# Fitting a nanobody to a glutathione S-transferase

The surface covered by this nanobody, on a glutathione S-transferase from Actinomycetota, combined a charged helical stretch, an exposed loop and a patch rich in aromatic side chains.

Target sequence: MTTSTPILHITERSLWEAARARGTYEMSTRGRTLQEEGFIHCSTRAQLPRTAAFYEGVDDLVVLVVDPSRLDAPVKYEAAKPGGEEFPHVYGPIPVDAVVDVETWD

Starting nanobody: QVQLVESGGGLVRTGGSLRLSCAASGSLEYNQNMKWYRQAPGLQREWIATIMRSGTVNYASSVEGRFTGSRENEETVYLYLNNLEPEDTAVYYCEVFVWLPNEAYWGQGTQVTVSS

In silico complex, binder last:
């Protein structure tokens, strides 16, 4: 069987630690919840530096390395505008055990 | 570049109903969900519903069962407010968040006042 290419989610360490305690990660971006946004913003590895630029000035960032095969929710690649670059969006909670690695962003 | 206009607010008695609408102008060229928030005097702005492009609606627990969101088309959404209570008195805002360039666009709000 081939494994899925991971998708990445940059977030604050404190939000990840809270999710570990609950069992699921349910934040989207910059303090917005999954419920508010409707999906969790993610990136490919190549896209990550561009996404990280929106967190300038935010300390203690981590990158969640997500195995899409462990998600119950759909992953949709969608652009912010027509013809634009498509980013992976997770349309539901990310189970903690779908996060196969946590990297420091510096 | 996205302008949002809310309407449909007003004065209503407890138990009454209103329909709010939010109309986007300037063409939504983005794959965006449209959201409703409210802000009562002296309180922080509260998320209440997100109306997805698919028509699926997420609700805050405080309004679930009483408020109904719907999408007419890509540019217009509604929020039906039923069984209104004085605690629902607030300015109701429509919002679109555009991830690139990471900006929120808000309407000017529409006042809902629920009298005893």
């Amino acid at each position: 069987m081939t494994t899925s290419t991971p998708i990445l989610h940059i977030t604050e360490r404190s939000l990840w630690e809270a999710a570990r305690a609950r069992g699921t990660y349910e934040m989207s971006t910059r303090g917005r919840t999954l419920q508010e946004e409707g999906f969790i913003h993610c990136s490919t590895r190549a896209q990550l530096p561009r996404t990280a630029a929106f967190y300038e000035g935010v300390d203690d960032l981590v990158v969640l390395v997500v195995d899409p095969s462990r998600l119950d929710a759909p992953v949709k690649y969608e652009a912010a505008k027509p013809g634009g670059e498509e980013f992976p969006h997770v349309y539901g909670p990310i189970p903690v055990d779908a996060v196969v690695d946590v990297e420091t962003w510096d | 570049q996205v302008q949002l206009v809310e309407s449909g607010g007003g004065l209503v008695r407890t138990g009454g109903s209103l329909r709010l609408s939010c109309a986007a102008s300037g063409s939504l060229e983005y794959n965006q969900n449209m959201k409703w928030y409210r802000q009562a005097p002296g309180l922080q702005r509260e998320w209440i519903a997100t109306i997805m492009r698919s028509g699926t609606v997420n609700y805050a627990s405080s309004v679930e069962g009483r408020f109904t969101g719907s999408r007419e088309n890509e540019e217009t959404v509604y929020l039906y407010l039923n069984n209104l209570e004085p605690e629902d008195t607030a300015v109701y805002y429509c919002e679109v968040f555009v991830w690139l360039p990471n900006e929120a666009y808000w309407g000017q709000g529409t006042q809902v006042t629920v009298s005893s």

Every structure and effect below came from a computed assessment of the interface, and none was measured. Numbering is sequential along each chain and follows no antibody scheme. Each design was made from the best one so far, called the template.

## The CDR loops and their edges

Design 1 combined E29→W and W99→H. Binder E29 had rested on target P82, while W99 in CDR3 lay among target T29, H41, T51, F54 and F87. The thing to know about this pair is that it left the predicted interaction about the same, so the template stayed. W29 only grazed target A80, and H99 hydrogen-bonded to target T29 and E37 while packing against F39 and H41. Polar bonds may have made up for the smaller ring.

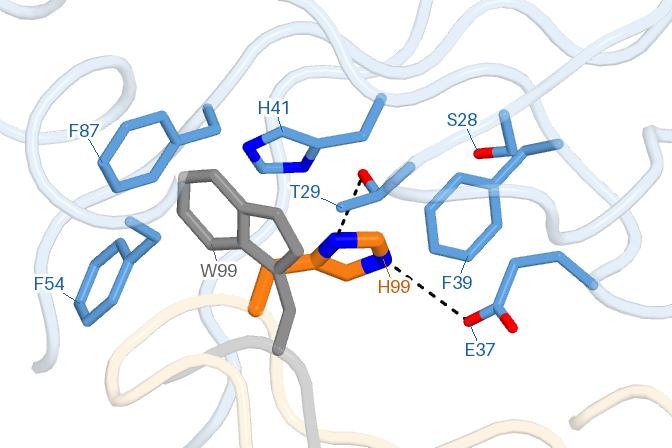
W99→H, with the old side chain gray, the new one orange and target residues, including T29, E37, F39 and H41, blue. These views use one predicted model apiece and draw its polar contacts as dashes; the discussion ignores those that don't recur across predictions.

Design 2 made E29→L, N58→H, Y59→P and N102→S. E29 had touched target P82, N58 and Y59 in CDR2 had hydrogen-bonded to target Q35, and N102 had met target F54. In this variant, the modelled interaction was weakened. S102 kept its contact, but L29 lost its partner and the bonds to Q35 disappeared. Losing that CDR2 attachment plausibly contributed, as proline restricts the backbone and has no amide hydrogen to donate.

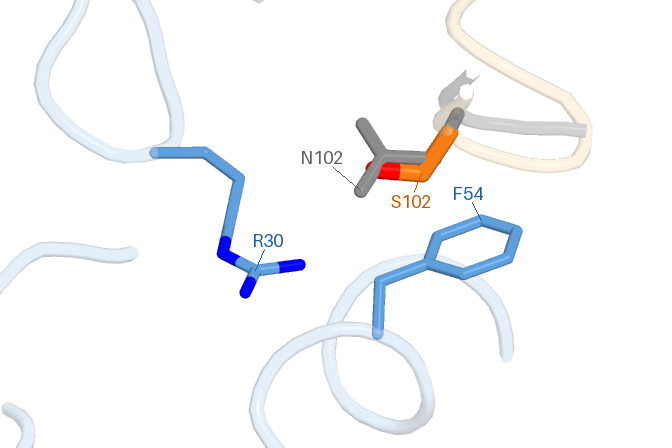
N102→S beside target R30 and F54.

Design 3 made N31→I and N33→A in CDR1, where N31 had hydrogen-bonded to target E78 and N33 to the backbone of target E37. Following these mutations, the binder was predicted to bind more tightly, and it became the template. Neither new side chain made much contact, but binder Q32 now packed against target F39 and E78, and binder Y37 bonded to target R32. The benefit may have come from neighbours settling differently.

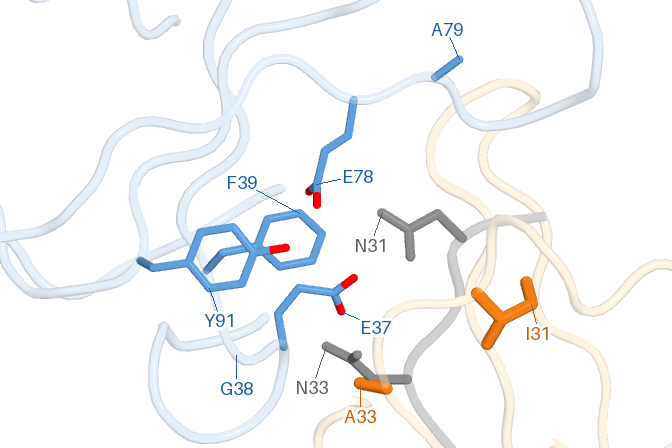
N31→I and N33→A with target E37, F39 and E78.

Design 4 paired Y59→F with P101→I, at positions that had only brushed target Q35 and F54, respectively. The binder with these mutations was expected to bind less avidly than the template. F59 made a backbone hydrogen bond to Q35, while I101 found no lasting partner. Binder F97 also came away from target T29 and E37, so a disturbed CDR3 may have been the cost.

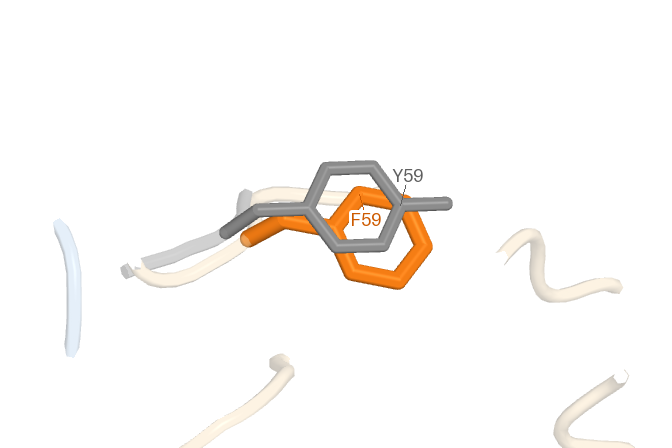
Y59→F, with no target residue near enough to be drawn.

## CDR1 and the target loop around A80

Design 5 made Y30→S and I31→P. Binder Y30 had lain along target A79, A80, K81 and P82, whereas I31 had no stable contact. The thing to know about these mutations is that they weakened the predicted interaction. Neither new residue held the target. In this template the tyrosine ring probably supplied useful packing, though the proline could also have hurt.

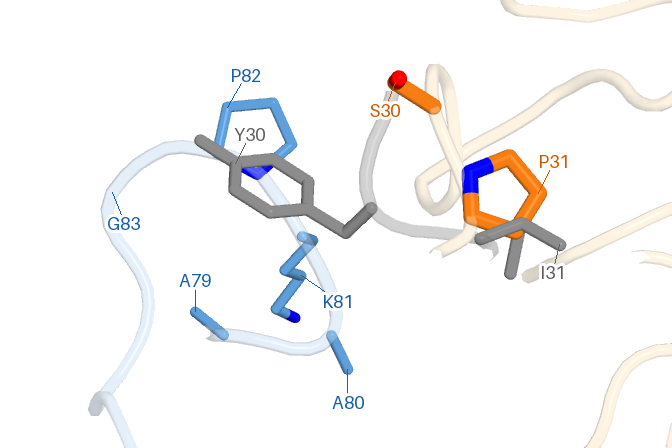
Y30→S and I31→P by the target loop from A79 to G83.

Design 6 combined Y30→E with N58→R, replacing the ring on that loop and the asparagine bonded to the backbone of target Q35. In this variant, the computed interaction was greatly weakened. No reliable binding arrangement emerged, so contacts could not show which mutation mattered.

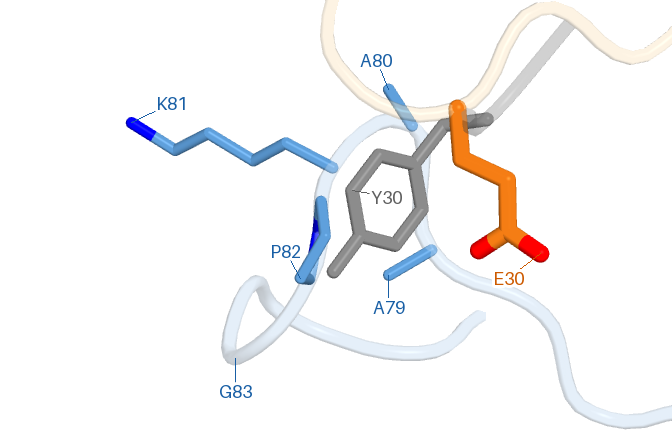
Y30→E with target A79, A80, K81 and P82.

Design 7 made Y30→G and P101→S, removing the same ring along with a proline that skimmed target F54. Following these mutations, the binder was predicted to bind less tightly. G30 scarcely reached the loop, S101 remained peripheral, and binder N102 lost its contact with F54. Packing had apparently been given up with little in return.

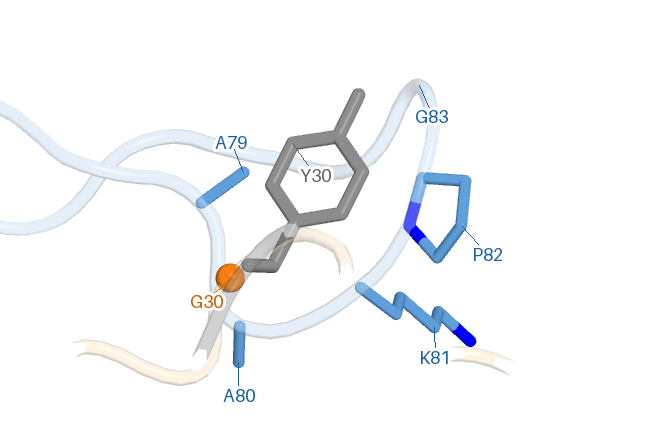
Y30→G beside target residues A79 to G83.

Design 8 carried Y30→E, N58→T, Y59→W and L100→I. Y30 had covered the target loop, N58 and Y59 had adjoined target Q35, and L100 had leaned on target F54 and F87. This binder was expected to bind far less avidly than the template. T58 and W59 both bonded to Q35 and I100 kept its aromatic partners, but E30 hardly met the loop, and binder Y37 lost its bonds to target R32 and E36. Those losses were the likeliest causes.

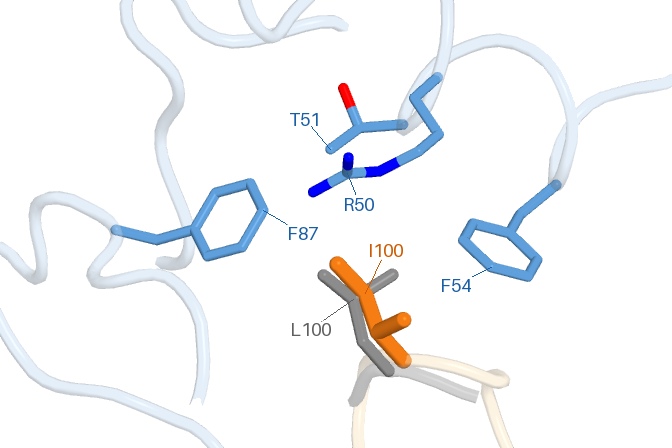
L100→I among target R50, T51, F54 and F87.

## The charged stretch from target R32 to E37

Design 9 made K35→Y and Y59→N. Binder K35 had formed a salt bridge with target E37, despite lying near the positive target R32, and Y59 had lightly touched target Q35. The thing to know about this pair is that it sharply weakened the predicted interaction. The binder could not be placed with confidence. Tyrosine is bulky and uncharged, so loss of the salt bridge was a reasonable suspect.

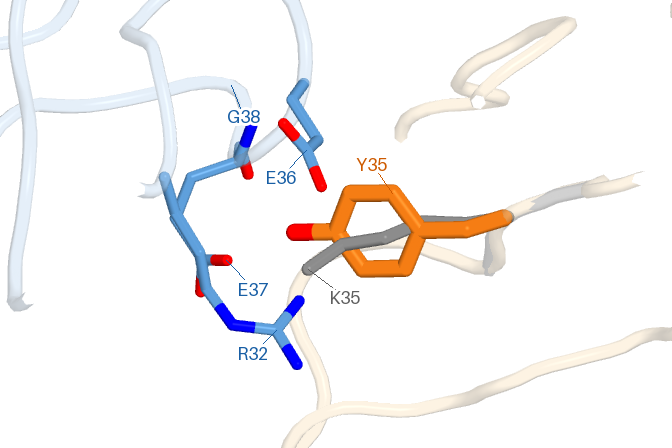
K35→Y, laid onto the template's pose, near target R32, E36 and E37.

Design 10 combined Y30→P, E95→V and F97→N. Y30 had lined the target loop, E95 had formed a salt bridge with target R32, and F97 had pressed against target T29, R32 and E37. In this variant, the modelled interaction was much weaker. The binder shifted, P30 and V95 made no lasting contact, and N97 only grazed E37. Target R32 had lost both a countercharge and an aromatic neighbour, which probably helped unseat CDR3.

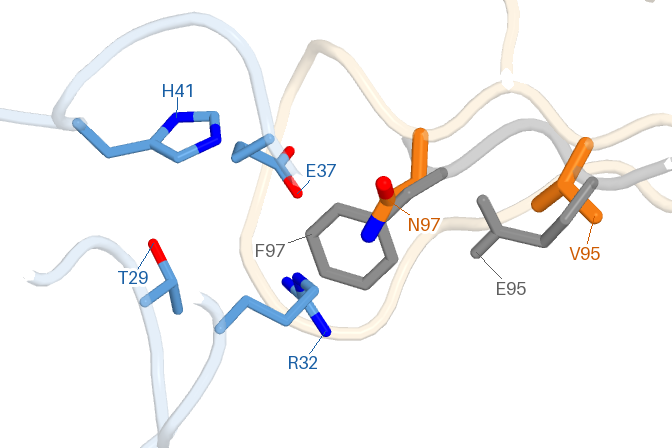
F97→N and E95→V with target T29, R32, E37 and H41.

Design 11 made Y30→D, M52→F and F97→Q. Besides the rings on the target loop and by target R32, this replaced a methionine lying against target G38 and Y91. Following these mutations, the binder was predicted to bind far less tightly. No dependable pose was found. Trading both rings for polar groups may have removed too much packing, and the rigid F52 may have fitted poorly.

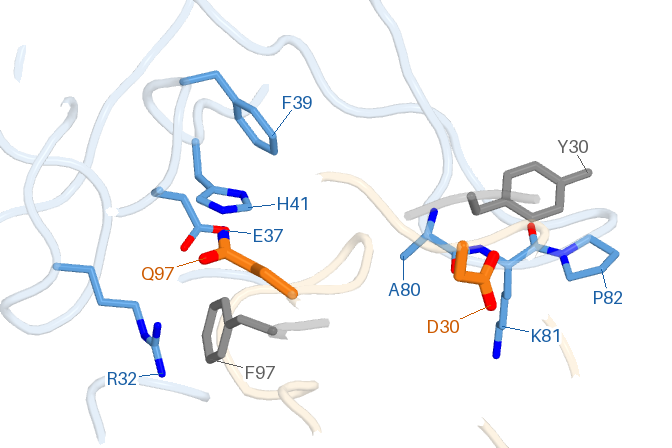
Y30→D and F97→Q, laid onto the template's pose, with target R32, E37, A80 and P82.

Design 12 made N58→Q, F97→E and A104→Q. N58 had bonded to target Q35, F97 had covered target T29, R32 and E37, and A104 had just reached R32. The binder with these mutations was expected to bind much less avidly than the template. Its placement was uncertain, but a glutamate at 97 would bring negative charge near target E37 as well as removing the ring.

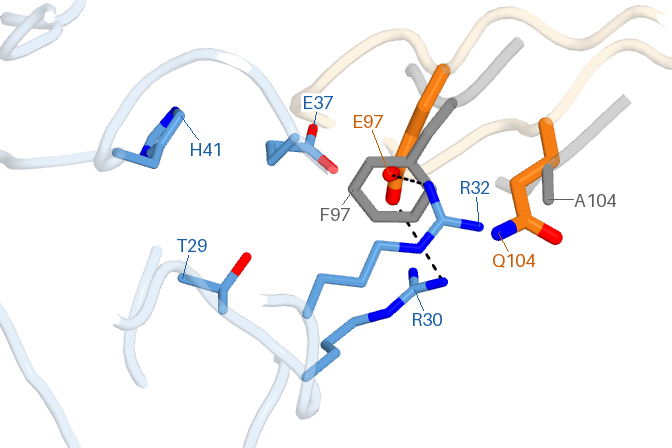
F97→E and A104→Q with target T29, R32 and E37.

Design 13 carried Y30→S, T50→L, F97→W and N102→T. Y30 had sat on the target loop, T50 had hydrogen-bonded to the backbone of target E36, F97 had adjoined target R32, and N102 had touched target F54. The thing to know about this set is that it greatly weakened the computed interaction. Without a trustworthy pose, the reasons were guesses: leucine lacks threonine's hydroxyl, and tryptophan may have been too large at 97.

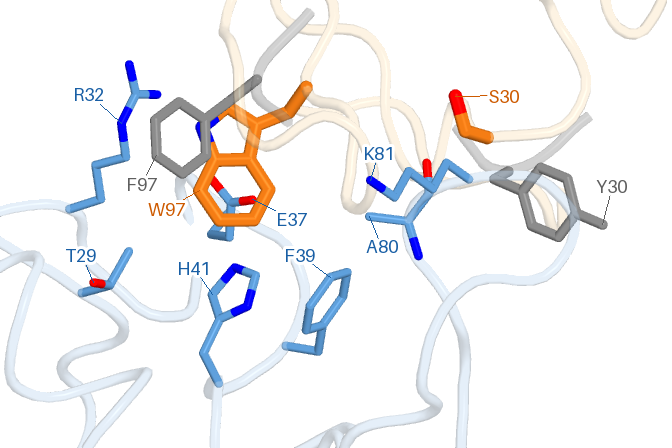
F97→W and Y30→S, laid onto the template's pose, with target R32, E37, H41 and A80.

## The aromatic patch and the rest of the footprint

Design 14 made A33→N, M52→L and L100→P. A33 had barely reached target E37, M52 had rested on target G38 and Y91, and L100 on target F54 and F87. In this variant, the predicted interaction was strengthened, and it became the template. The restored N33 bonded to the backbone of E37, L52 kept Y91, and P100 packed against target T51 as well as both phenylalanines. Proline may have stiffened CDR3 while offering a compact nonpolar surface, though no mutation was tested alone.

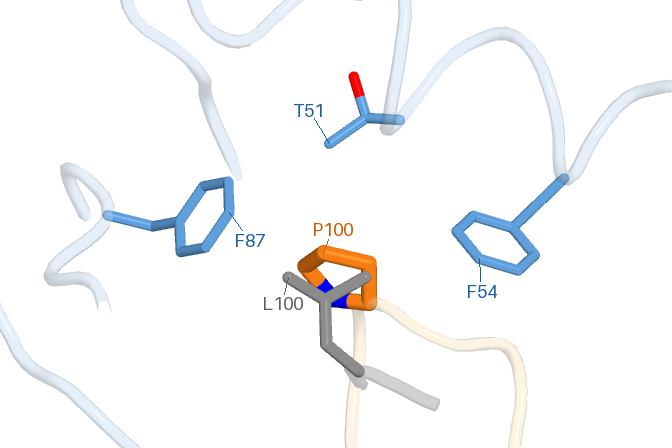
L100→P against target T51, F54 and F87.

Design 15 paired N33→W with T50→R, replacing residues hydrogen-bonded to the backbone of target E37 and E36, respectively. Following these mutations, the binder was predicted to bind far less tightly. It had no convincing pose. Arginine might seem suited to an acidic stretch, but positions this close to the target backbone probably lacked room for large side chains.

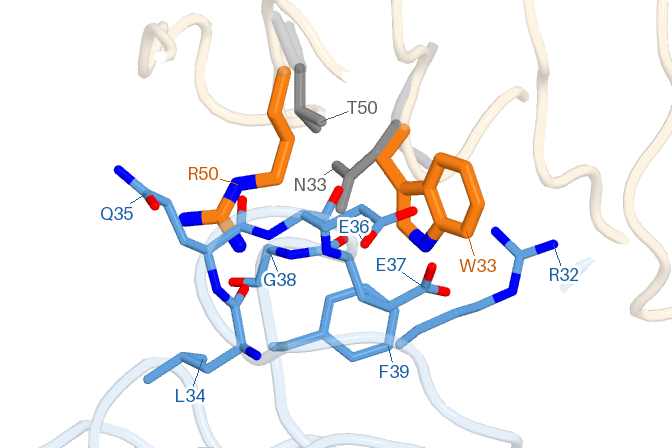
T50→R and N33→W, laid onto the template's pose, by target Q35, E36, E37 and G38.

Design 16 made K35→D, Y59→H, P100→I and P101→I. K35 had paired with target E37, the Y59 backbone had bonded to target Q35, and both prolines had touched target F54, with P100 also on T51 and F87. This binder was expected to bind much less avidly than the template. No clear arrangement emerged. Aspartate would be likely to repel E37, and removing the prolines may have loosened CDR3.

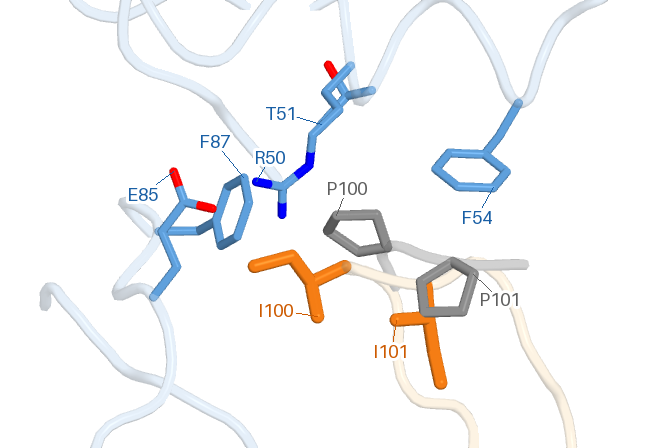
P100→I and P101→I, laid onto the template's pose, with target T51, F54 and F87.

Design 17 combined Y30→G, I31→A, Q32→I and P101→N. In this template Y30 only brushed target A79 and A80, I31 had no regular partner, Q32 lay against target E78, and P101 against target F54. The thing to know about these mutations is that they strengthened the predicted interaction, so they were carried forward. I32 packed against target F39, E78 and A80, and its backbone hydrogen-bonded to that of A80. G30 and A31 skimmed the loop, and N101 kept F54. The tyrosine, already largely disengaged, was probably cheaper to lose than in design 7, and I32 may have given CDR1 another hold on the loop.

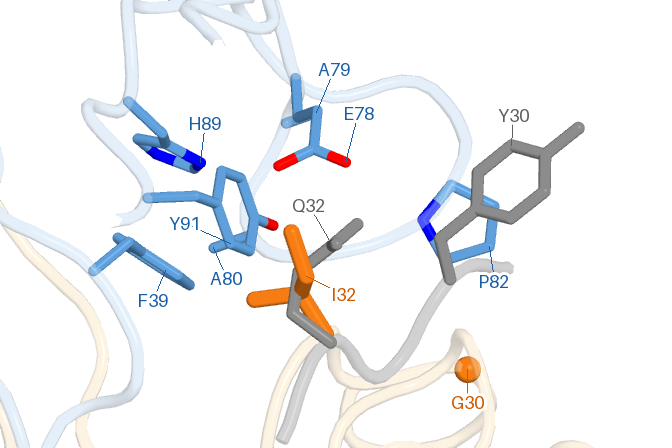
Q32→I and Y30→G with target F39, E78, A80 and P82.

## The interface as a whole

Design 17 was the best overall, with predicted binding far better than at the start. Its net mutations were Y30→G, N31→A, Q32→I, M52→L, L100→P and P101→N.

Final nanobody: QVQLVESGGGLVRTGGSLRLSCAASGSLEGAINMKWYRQAPGLQREWIATILRSGTVNYASSVEGRFTGSRENEETVYLYLNNLEPEDTAVYYCEVFVWPNNEAYWGQGTQVTVSS

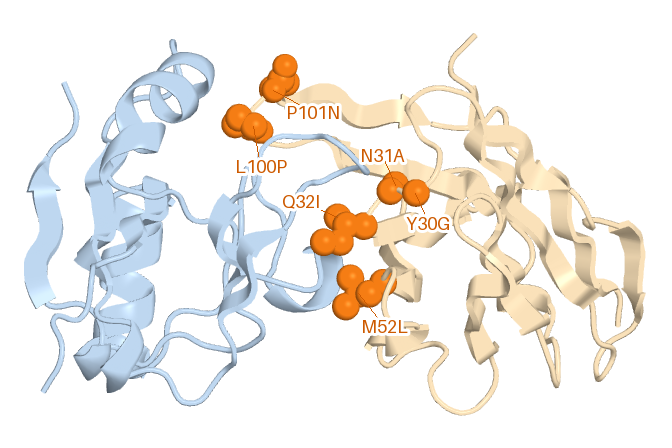
The final complex, with the target pale blue, the binder pale orange and side chains that differ from the start as orange spheres.

Along the target's charged stretch, the predictions favored matched charges, with binder K35 facing target E37 and binder E95 facing target R32. They also favored keeping phenylalanine at binder 97, and small polar side chains at binder 33, 50 and 58 to bond with the target backbone, although alanine was tolerated at 33.

Elsewhere they favored close nonpolar packing: binder W99 and P100 on the patch formed by target H41, T51, F54 and F87, binder L52 on target F39 and Y91, and binder I32 on target F39 and A80. Histidine appeared workable at 99, and the ring at binder 30 was dispensable only in a design where CDR1 had another hold.

Because mutations always came in groups, these preferences remained inferences. The predictions argued against removing or reversing the salt-bridging charges, putting bulky residues at binder 33 and 50, and exchanging binder F97 for a polar or larger side chain.